The target is a Rieske domain-containing protein from a Marinimicrobia bacterium. The nanobody's site on it combines acidic side chains with a loop bearing proline, tryptophan and histidine.

Target sequence: MTNWTKLTDCRNLPVQQGRVVVVNEKPIAVFNIDGEFTAMDNRCPHRGGSLGDGEIEGEIVTCPWHGWQFNCRTGRAVENSSITVPTFPVDVRPDGLFVRID

Starting nanobody: QVQLQESGGGLVQAGGSLRLSCAASGNTSSIIWMGWYRQAPGKEREFVAAILRGGRTNYADSVKGRFTISRDNAKNTVYLQMNSLKPEDTAVYYCASSGERYWGQGTQVTVSS

This is the structural model for those sequences.
């Protein structure tokens, strides 16, 4: 059975912004990248900064703590390709946005 | 290809104030994150404060309520207003940008008791 969870408070997320949403007790960063929604683990692997509170330019989010940058679609760190934040699929439905956390 | 130049350091009595500036030059259109660190003699460099281009700020617990970071995006300059200074704030203060990739040469702050 595929476990999709509806994202609360994400339907009004403006383009080029992110938001932190808790899904099954896990903080998830959700981004609206040029009209497409992406989701990834909210925890910056550097020192746990909140990626959903970061600033976006293009497809890149900048963590507010120490300025590490990640691609919002792939989770890959810009300056160190060996570091990747887990990403999750997002499904756009008539009644809202849904994410699958595995 | 970003250069950072700090200024505003000096000697100040405890309880006093200083304002540090860091001007960025070079390829400044890509600068989203700017921050301040400090290093006291014999200690490791430590985070002080940071600000995103959109204005969101972060502070180390040891400076919250006393230090304020701000920036002027048109001038590509970040400021650190340091109030209620204590002798333990004595350090070389470094400006950083682009996720700690670029660093200034530092400015000395000395707080006398």
């Amino acid at each position: 059975m595929t476990n999709w969870t509806k994202l609360t408070d994400c339907r009004n997320l403006p383009v080029q912004q992110g938001r932190v949403v808790v899904v099954n007790e896990k903080p998830i960063a959700v981004f609206n990248i040029d009209g497409e929604f992406t989701a990834m683990d909210n925890r910056c692997p550097h020192r746990g900064g909140s990626l959903g509170d970061g600033e976006i330019e293009g497809e890149i989010v900048t963590c507010p703590w120490h300025g590490w940058q990640f691609n919002c679609r792939t989770g890959r760190a810009v300056e160190n390709s060996s570091i990747t934040v887990p990403t999750f699929p997002v499904d756009v439905r008539p009644d809202g946005l849904f994410v699958r956390i595995d | 290809q970003v250069q950072l130049q700090e200024s505003g350091g000096g000697l100040v009595q405890a309880g006093g104030s200083l304002r540090l500036s860091c001007a960025a030059s070079g390829n400044t259109s890509s600068i989203i994150w700017m921050g301040w660190y400090r290093q006291a003699p014999g200690k490791e460099r430590e985070f002080v404060a940071a600000i995103l281009r959109g204005g969101r700020t972060n502070y180390a617990d040891s400076v919250k309520g006393r230090f304020t970071i701000s920036r002027d995006n048109a001038k590509n300059t970040v400021y650190l207003q340091m109030n209620s200074l204590k002798p333990e704030d004595t350090a070389v203060y470094y400006c950083a940008s682009s996720g700690e990739r670029y660093w200034g040469q530092g400015t000395q702050v000395t707080v006398s008791s």

All structures and binding changes here are computed, with none measured in a laboratory. Each variant alters the parent sequence, the best binder so far, and its changes are kept only where stated. Residues belong to the binder unless marked as the target's.

## Variant 1

Problem: What comes of arginine in place of Gly54 and isoleucine in place of Arg56?

Solution: Predicted affinity is essentially unchanged. In CDR2, Arg54 gains a salt bridge to target Glu55, while Ile56 gives up a hydrogen bond to target Asp53 and packing on target Pro64. Gain and loss may cancel.

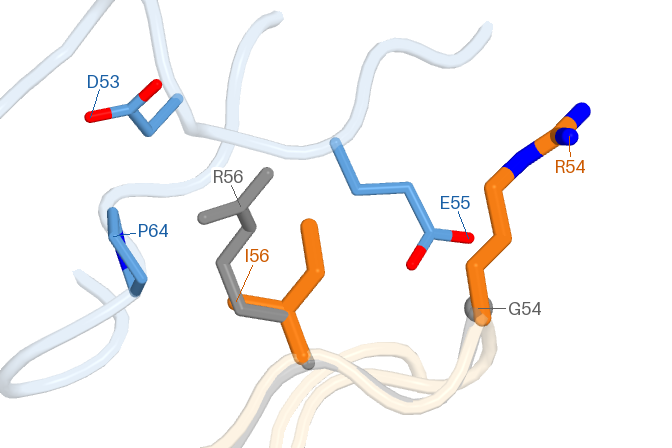
Arginine in place of Gly54 and isoleucine in place of Arg56 (old gray, new orange), with target Asp53, Glu55 and Pro64 (blue). Only one of the repeated predictions is pictured each time, with dashes for its possible hydrogen bonds; a bond that most other predictions lack is treated as absent in the text.

## Variant 2

Problem: How about methionine in place of Gly54 and tyrosine in place of Glu100?

Solution: Predicted affinity is lower. Met54 rests against target Glu55, and CDR3's Tyr100 against target His46 and His66, which glutamate only grazes. These added contacts do not explain the decline.

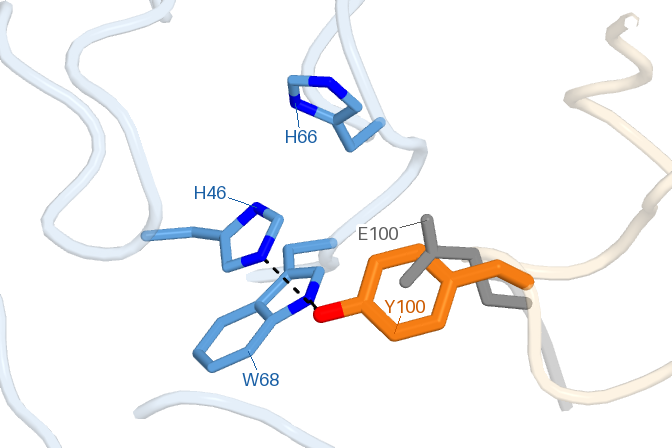
Tyrosine in place of Glu100, with target His46, His66 and Trp68.

## Variant 3

Problem: What follows from asparagine in place of Gly54 and lysine in place of Arg101?

Solution: Predicted affinity is higher, and this becomes the parent sequence. Asn54 keeps the backbone hydrogen bond to target Glu55 and adds packing, while CDR3's Lys101 preserves the salt bridge to target Glu79. A small polar side chain may suit position 54, but neither change is tested alone.

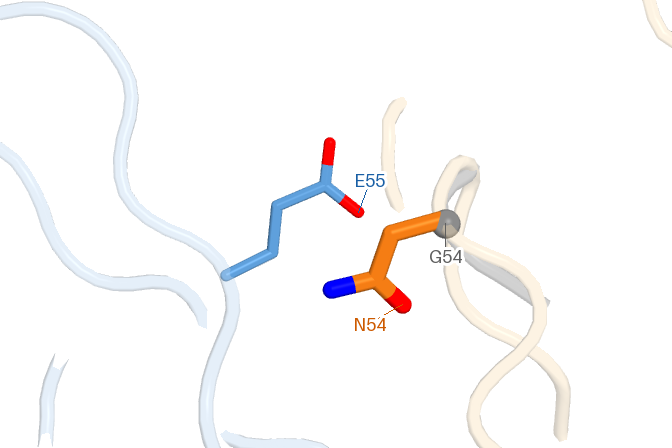
Asparagine in place of Gly54, with target Glu55.

## Variant 4

Problem: What about aspartate in place of Asn54 and alanine in place of Glu100?

Solution: Predicted affinity is far lower. Asp54 retains the backbone bond but brings negative charge beside target Glu55, probably causing repulsion. Ala100 sheds only faint contacts.

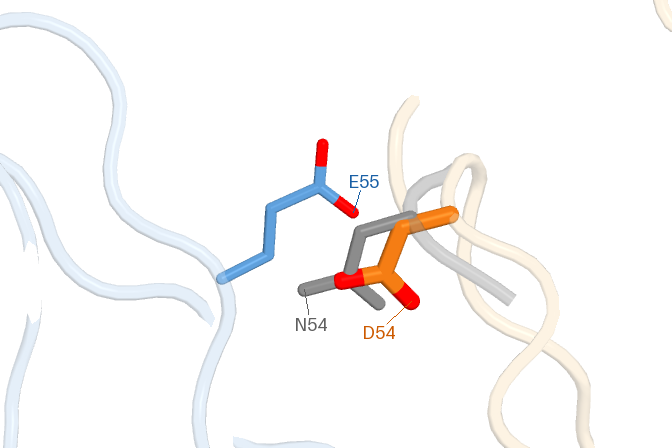
Aspartate in place of Asn54, with target Glu55.

## Variant 5

Problem: How do asparagine in place of Ile32 and histidine in place of Asn54 fare?

Solution: They give much lower predicted affinity, with no reliable placement of the binder. CDR1's Ile32 lies against target Glu55 and Thr62, packing that a polar replacement may fail to supply.

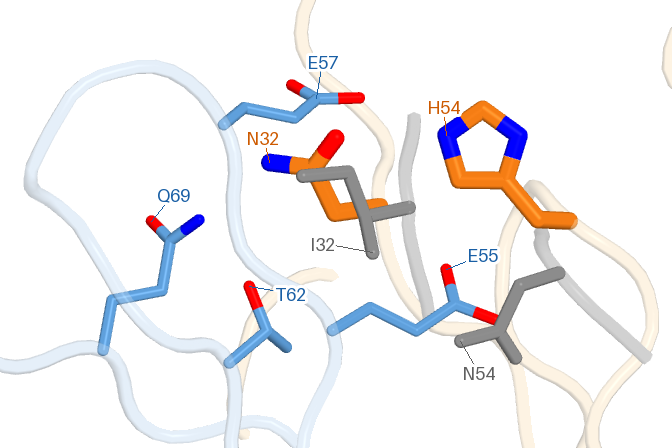
Asparagine in place of Ile32 and histidine in place of Asn54, with target Glu55 and Thr62.

## Variant 6

Problem: What happens with tyrosine in place of Asn54 and asparagine in place of Gly99?

Solution: Predicted affinity comes out lower. Tyr54 maintains the contacts with target Glu55, and CDR3's Asn99 adds hydrogen bonds to target Gly67 and Gln69. The contacts leave this result unexplained.

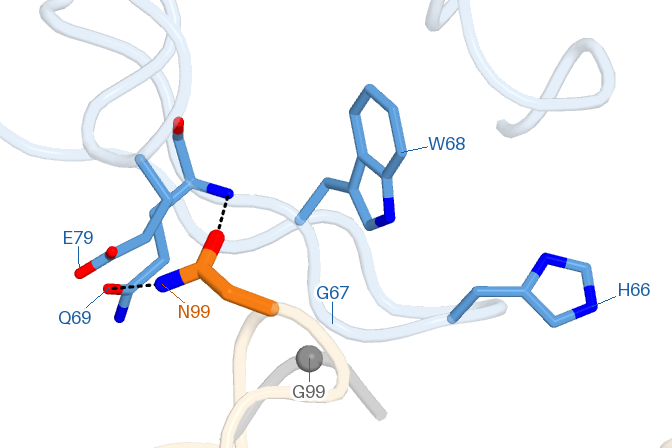
Asparagine in place of Gly99, with target Gly67, Gln69 and Glu79.

## Variant 7

Problem: What comes of leucine in place of Ser30 and glutamate in place of Arg53?

Solution: Predicted affinity is sharply lower, and the pose is uncertain. Ser30 only brushes the target, but CDR2's Arg53 forms salt bridges with target Glu55 and Glu57. Reversing its charge likely turns attraction into repulsion.

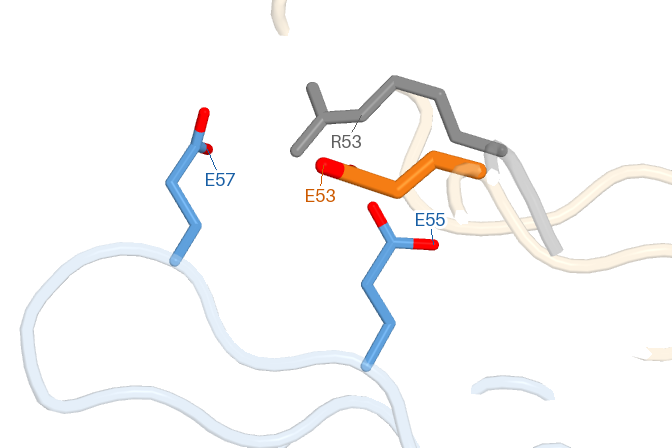
Glutamate in place of Arg53, overlaid on the parent's pose, with target Glu55 and Glu57.

## Variant 8

Problem: How about aspartate in place of Ala50 and isoleucine in place of Ser98?

Solution: This variant has far lower predicted affinity and no dependable pose. Ala50 lightly touches target Pro64 and Trp65, as Ser98 does target Gly67. Charge beside nonpolar rings, or branched bulk near the target backbone, may fit poorly.

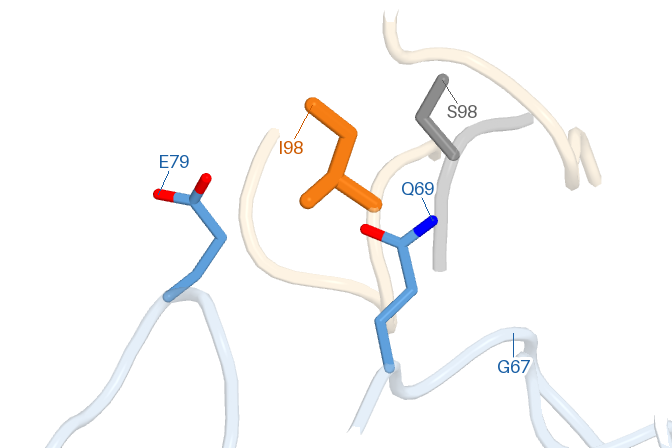
Isoleucine in place of Ser98, with target Gly67, Gln69 and Glu79.

## Variant 9

Problem: What follows from tyrosine in place of Trp33 and leucine in place of Ser98?

Solution: Predicted affinity is lower. In CDR1, Tyr33 still hydrogen-bonds to the backbone of target Trp65 but stops packing against that residue, suggesting that the larger ring matters. Leu98 makes only glancing contacts.

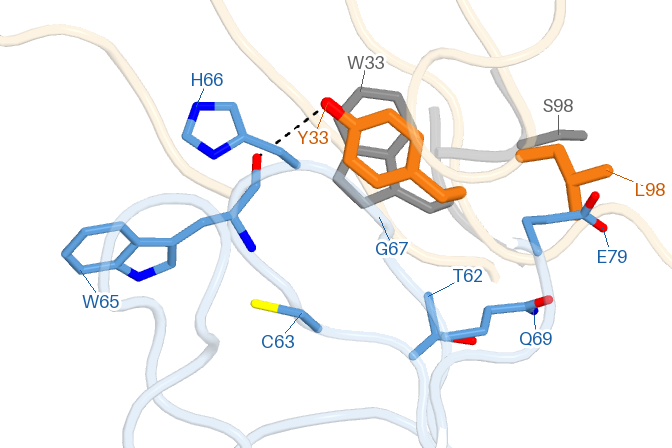
Tyrosine in place of Trp33 and leucine in place of Ser98, with target Trp65, His66 and Gly67.

## Variant 10

Problem: What about glycine in place of Ser30 and serine in place of Arg53?

Solution: The pair lowers predicted affinity. Gly30 loses a marginal contact. Ser53 hydrogen-bonds to target Glu55 but forfeits both salt bridges, probably the greater cost.

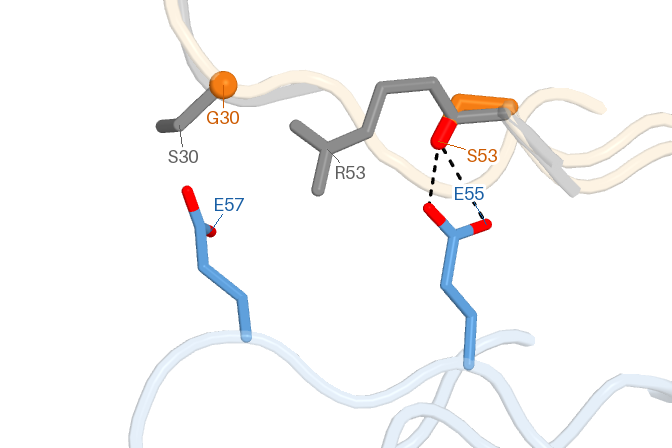
Glycine in place of Ser30 and serine in place of Arg53, with target Glu55 and Glu57.

## Variant 11

Problem: How do asparagine in place of Leu52 and tyrosine in place of Arg56 fare?

Solution: Predicted affinity is much lower, with the binder's position unresolved. In the parent sequence, Leu52 covers target Thr62 and Pro64, and Arg56 pairs with target Asp53. Losing nonpolar packing and charge pairing together may be responsible.

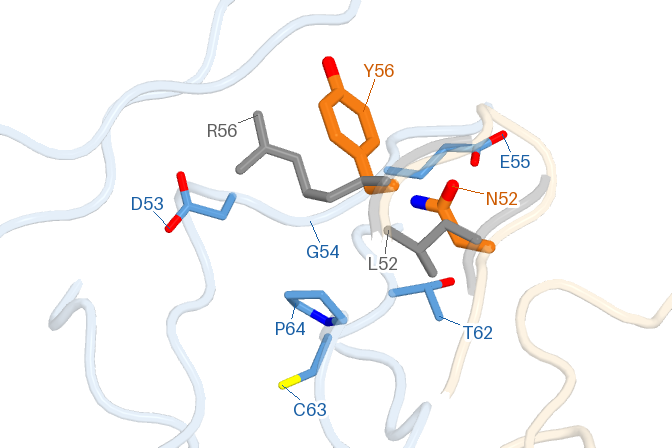
Asparagine in place of Leu52 and tyrosine in place of Arg56, overlaid on the parent's pose, with target Asp53, Thr62 and Pro64.

## Variant 12

Problem: What happens with methionine in place of Leu52 and threonine in place of Arg56?

Solution: The result is lower predicted affinity. Met52 preserves leucine's packing and also reaches target Glu55. The short Thr56 loses hold of target Asp53, which may contribute.

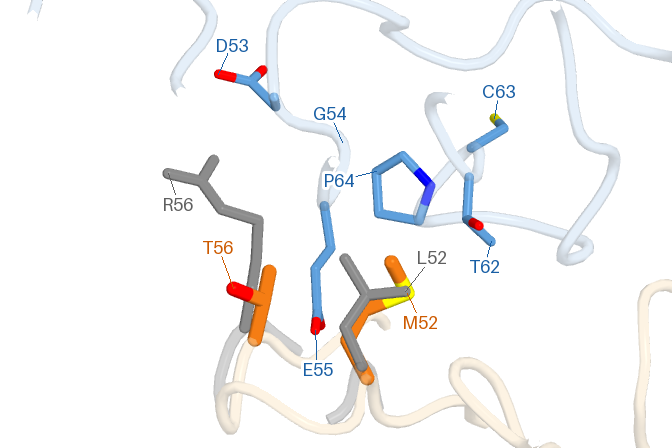
Methionine in place of Leu52 and threonine in place of Arg56, with target Asp53, Thr62 and Pro64.

## Variant 13

Problem: What comes of isoleucine in place of Arg56 and alanine in place of Gly99?

Solution: Predicted affinity stays about level. Ile56 drops the salt bridge to target Asp53, while alanine's methyl group firms up contact with target Gly67 and Trp68, perhaps compensating.

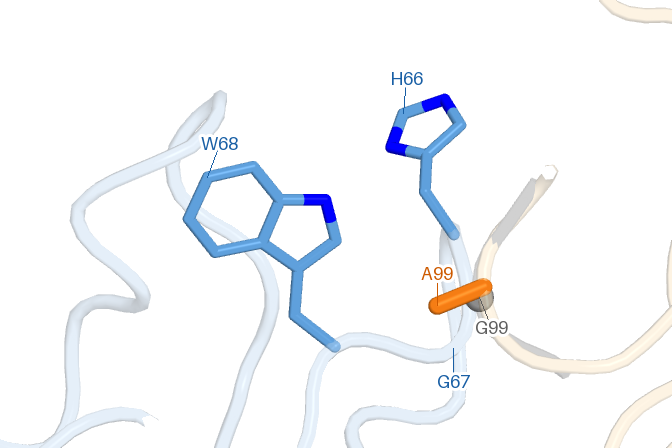
Alanine in place of Gly99, with target His66, Gly67 and Trp68.

## Variant 14

Problem: How about methionine in place of Asn58 and lysine in place of Ser98?

Solution: Predicted affinity is higher, making this the parent sequence. CDR2's Met58 settles against target Pro64 and Trp65, which asparagine only skims, and framework Phe47 gains contact with that tryptophan. Lys98 remains peripheral. Nonpolar packing is the likelier cause, though the changes are not separated.

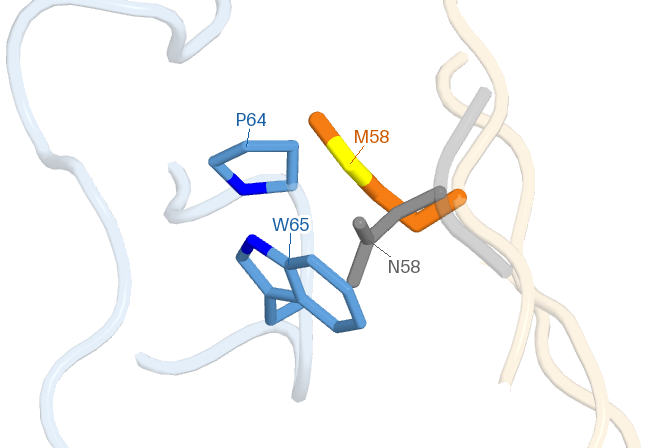
Methionine in place of Asn58, with target Pro64 and Trp65.

## Variant 15

Problem: What follows from tyrosine in place of Ile32 and histidine in place of Leu52?

Solution: Predicted affinity is far lower, and no convincing pose emerges. Both original aliphatic side chains sit against target Glu55 and Thr62, where rigid rings may not fit.

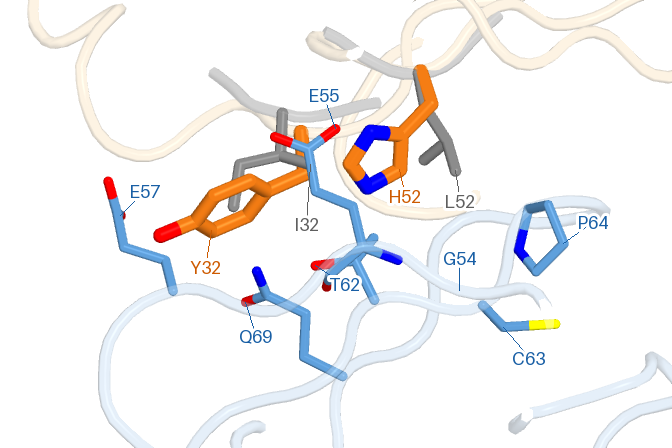
Tyrosine in place of Ile32 and histidine in place of Leu52, overlaid on the parent's pose, with target Glu55, Thr62 and Pro64.

## Variant 16

Problem: What about tryptophan in place of Asn54 and tyrosine in place of Arg56?

Solution: They leave predicted affinity much lower and the pose in doubt. Tyrosine cannot reproduce arginine's salt bridge to target Asp53, and tryptophan may crowd target Glu55.

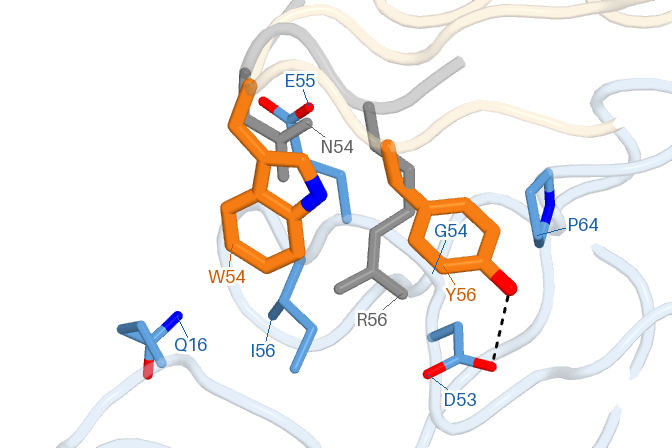
Tryptophan in place of Asn54 and tyrosine in place of Arg56, with target Asp53 and Glu55.

## Variant 17

Problem: How do valine in place of Ile32 and leucine in place of Arg53 fare?

Solution: Predicted affinity is sharply lower, without a trustworthy pose. Valine offers less packing surface, and leucine has no charge to pair with target Glu55 and Glu57. Both losses could matter.

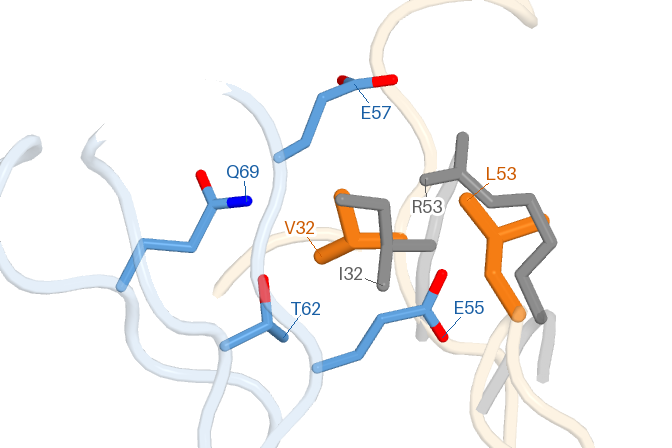
Valine in place of Ile32 and leucine in place of Arg53, overlaid on the parent's pose, with target Glu55, Glu57 and Thr62.

## Variant 18

Problem: What happens with tyrosine in place of Leu52 and glutamine in place of Glu100?

Solution: Predicted affinity is far lower. The binder adopts a different pose, with Tyr52 against target Pro94 and Gln100 making no lasting contact. Tyrosine may be too large for leucine's space beside target Thr62 and Pro64.

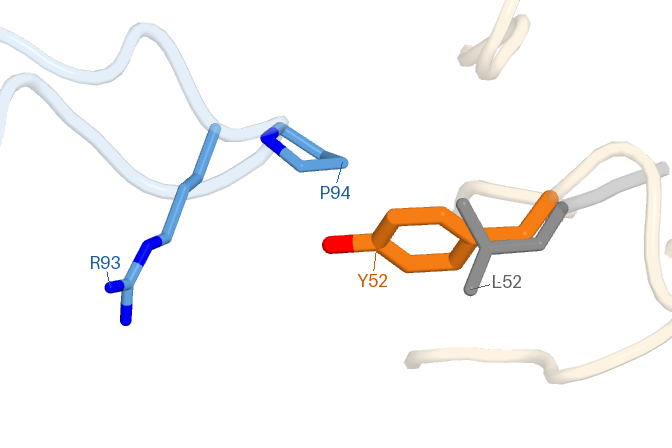
Tyrosine in place of Leu52, with the parent overlaid on the variant's pose, beside target Arg93 and Pro94.

## What the target wants

Variant 14 is the best overall, carrying Asn54, Met58, Lys98 and Lys101. Its predicted affinity is far higher than the starting nanobody's, and its interface is modelled with moderate confidence.

Final sequence: QVQLQESGGGLVQAGGSLRLSCAASGNTSSIIWMGWYRQAPGKEREFVAAILRNGRTMYADSVKGRFTISRDNAKNTVYLQMNSLKPEDTAVYYCASKGEKYWGQGTQVTVSS

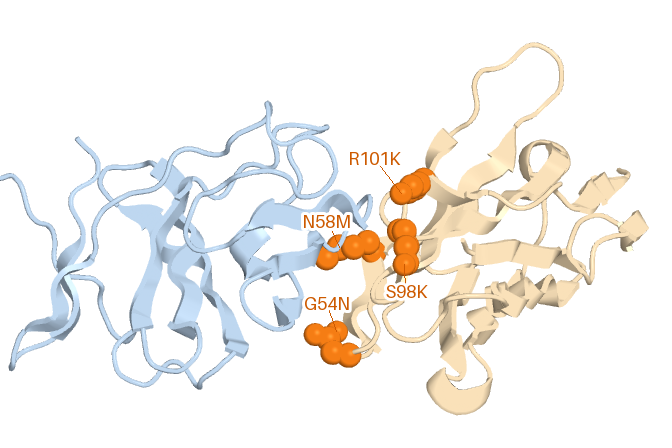
The final complex, with the target pale blue, the binder pale orange and the changed side chains as orange spheres.

The predictions favor positive charge facing the target's acids: Arg53 at target Glu55 and Glu57, Lys101 at target Glu79 and, less strictly, Arg56 at target Asp53. They also favor aliphatic Ile32 and Leu52 around target Thr62, with large nonpolar Trp33, Phe47 and Met58 over the target's Pro64 to His66 loop. A modest, neutral asparagine suits position 54, whose backbone bonds to target Glu55.

Because changes come in pairs, individual preferences remain inferences. The predictions argue against acids at binder positions 50, 53 and 54, rings or polar side chains at 32 and 52, an uncharged residue at 53, and tyrosine at 56.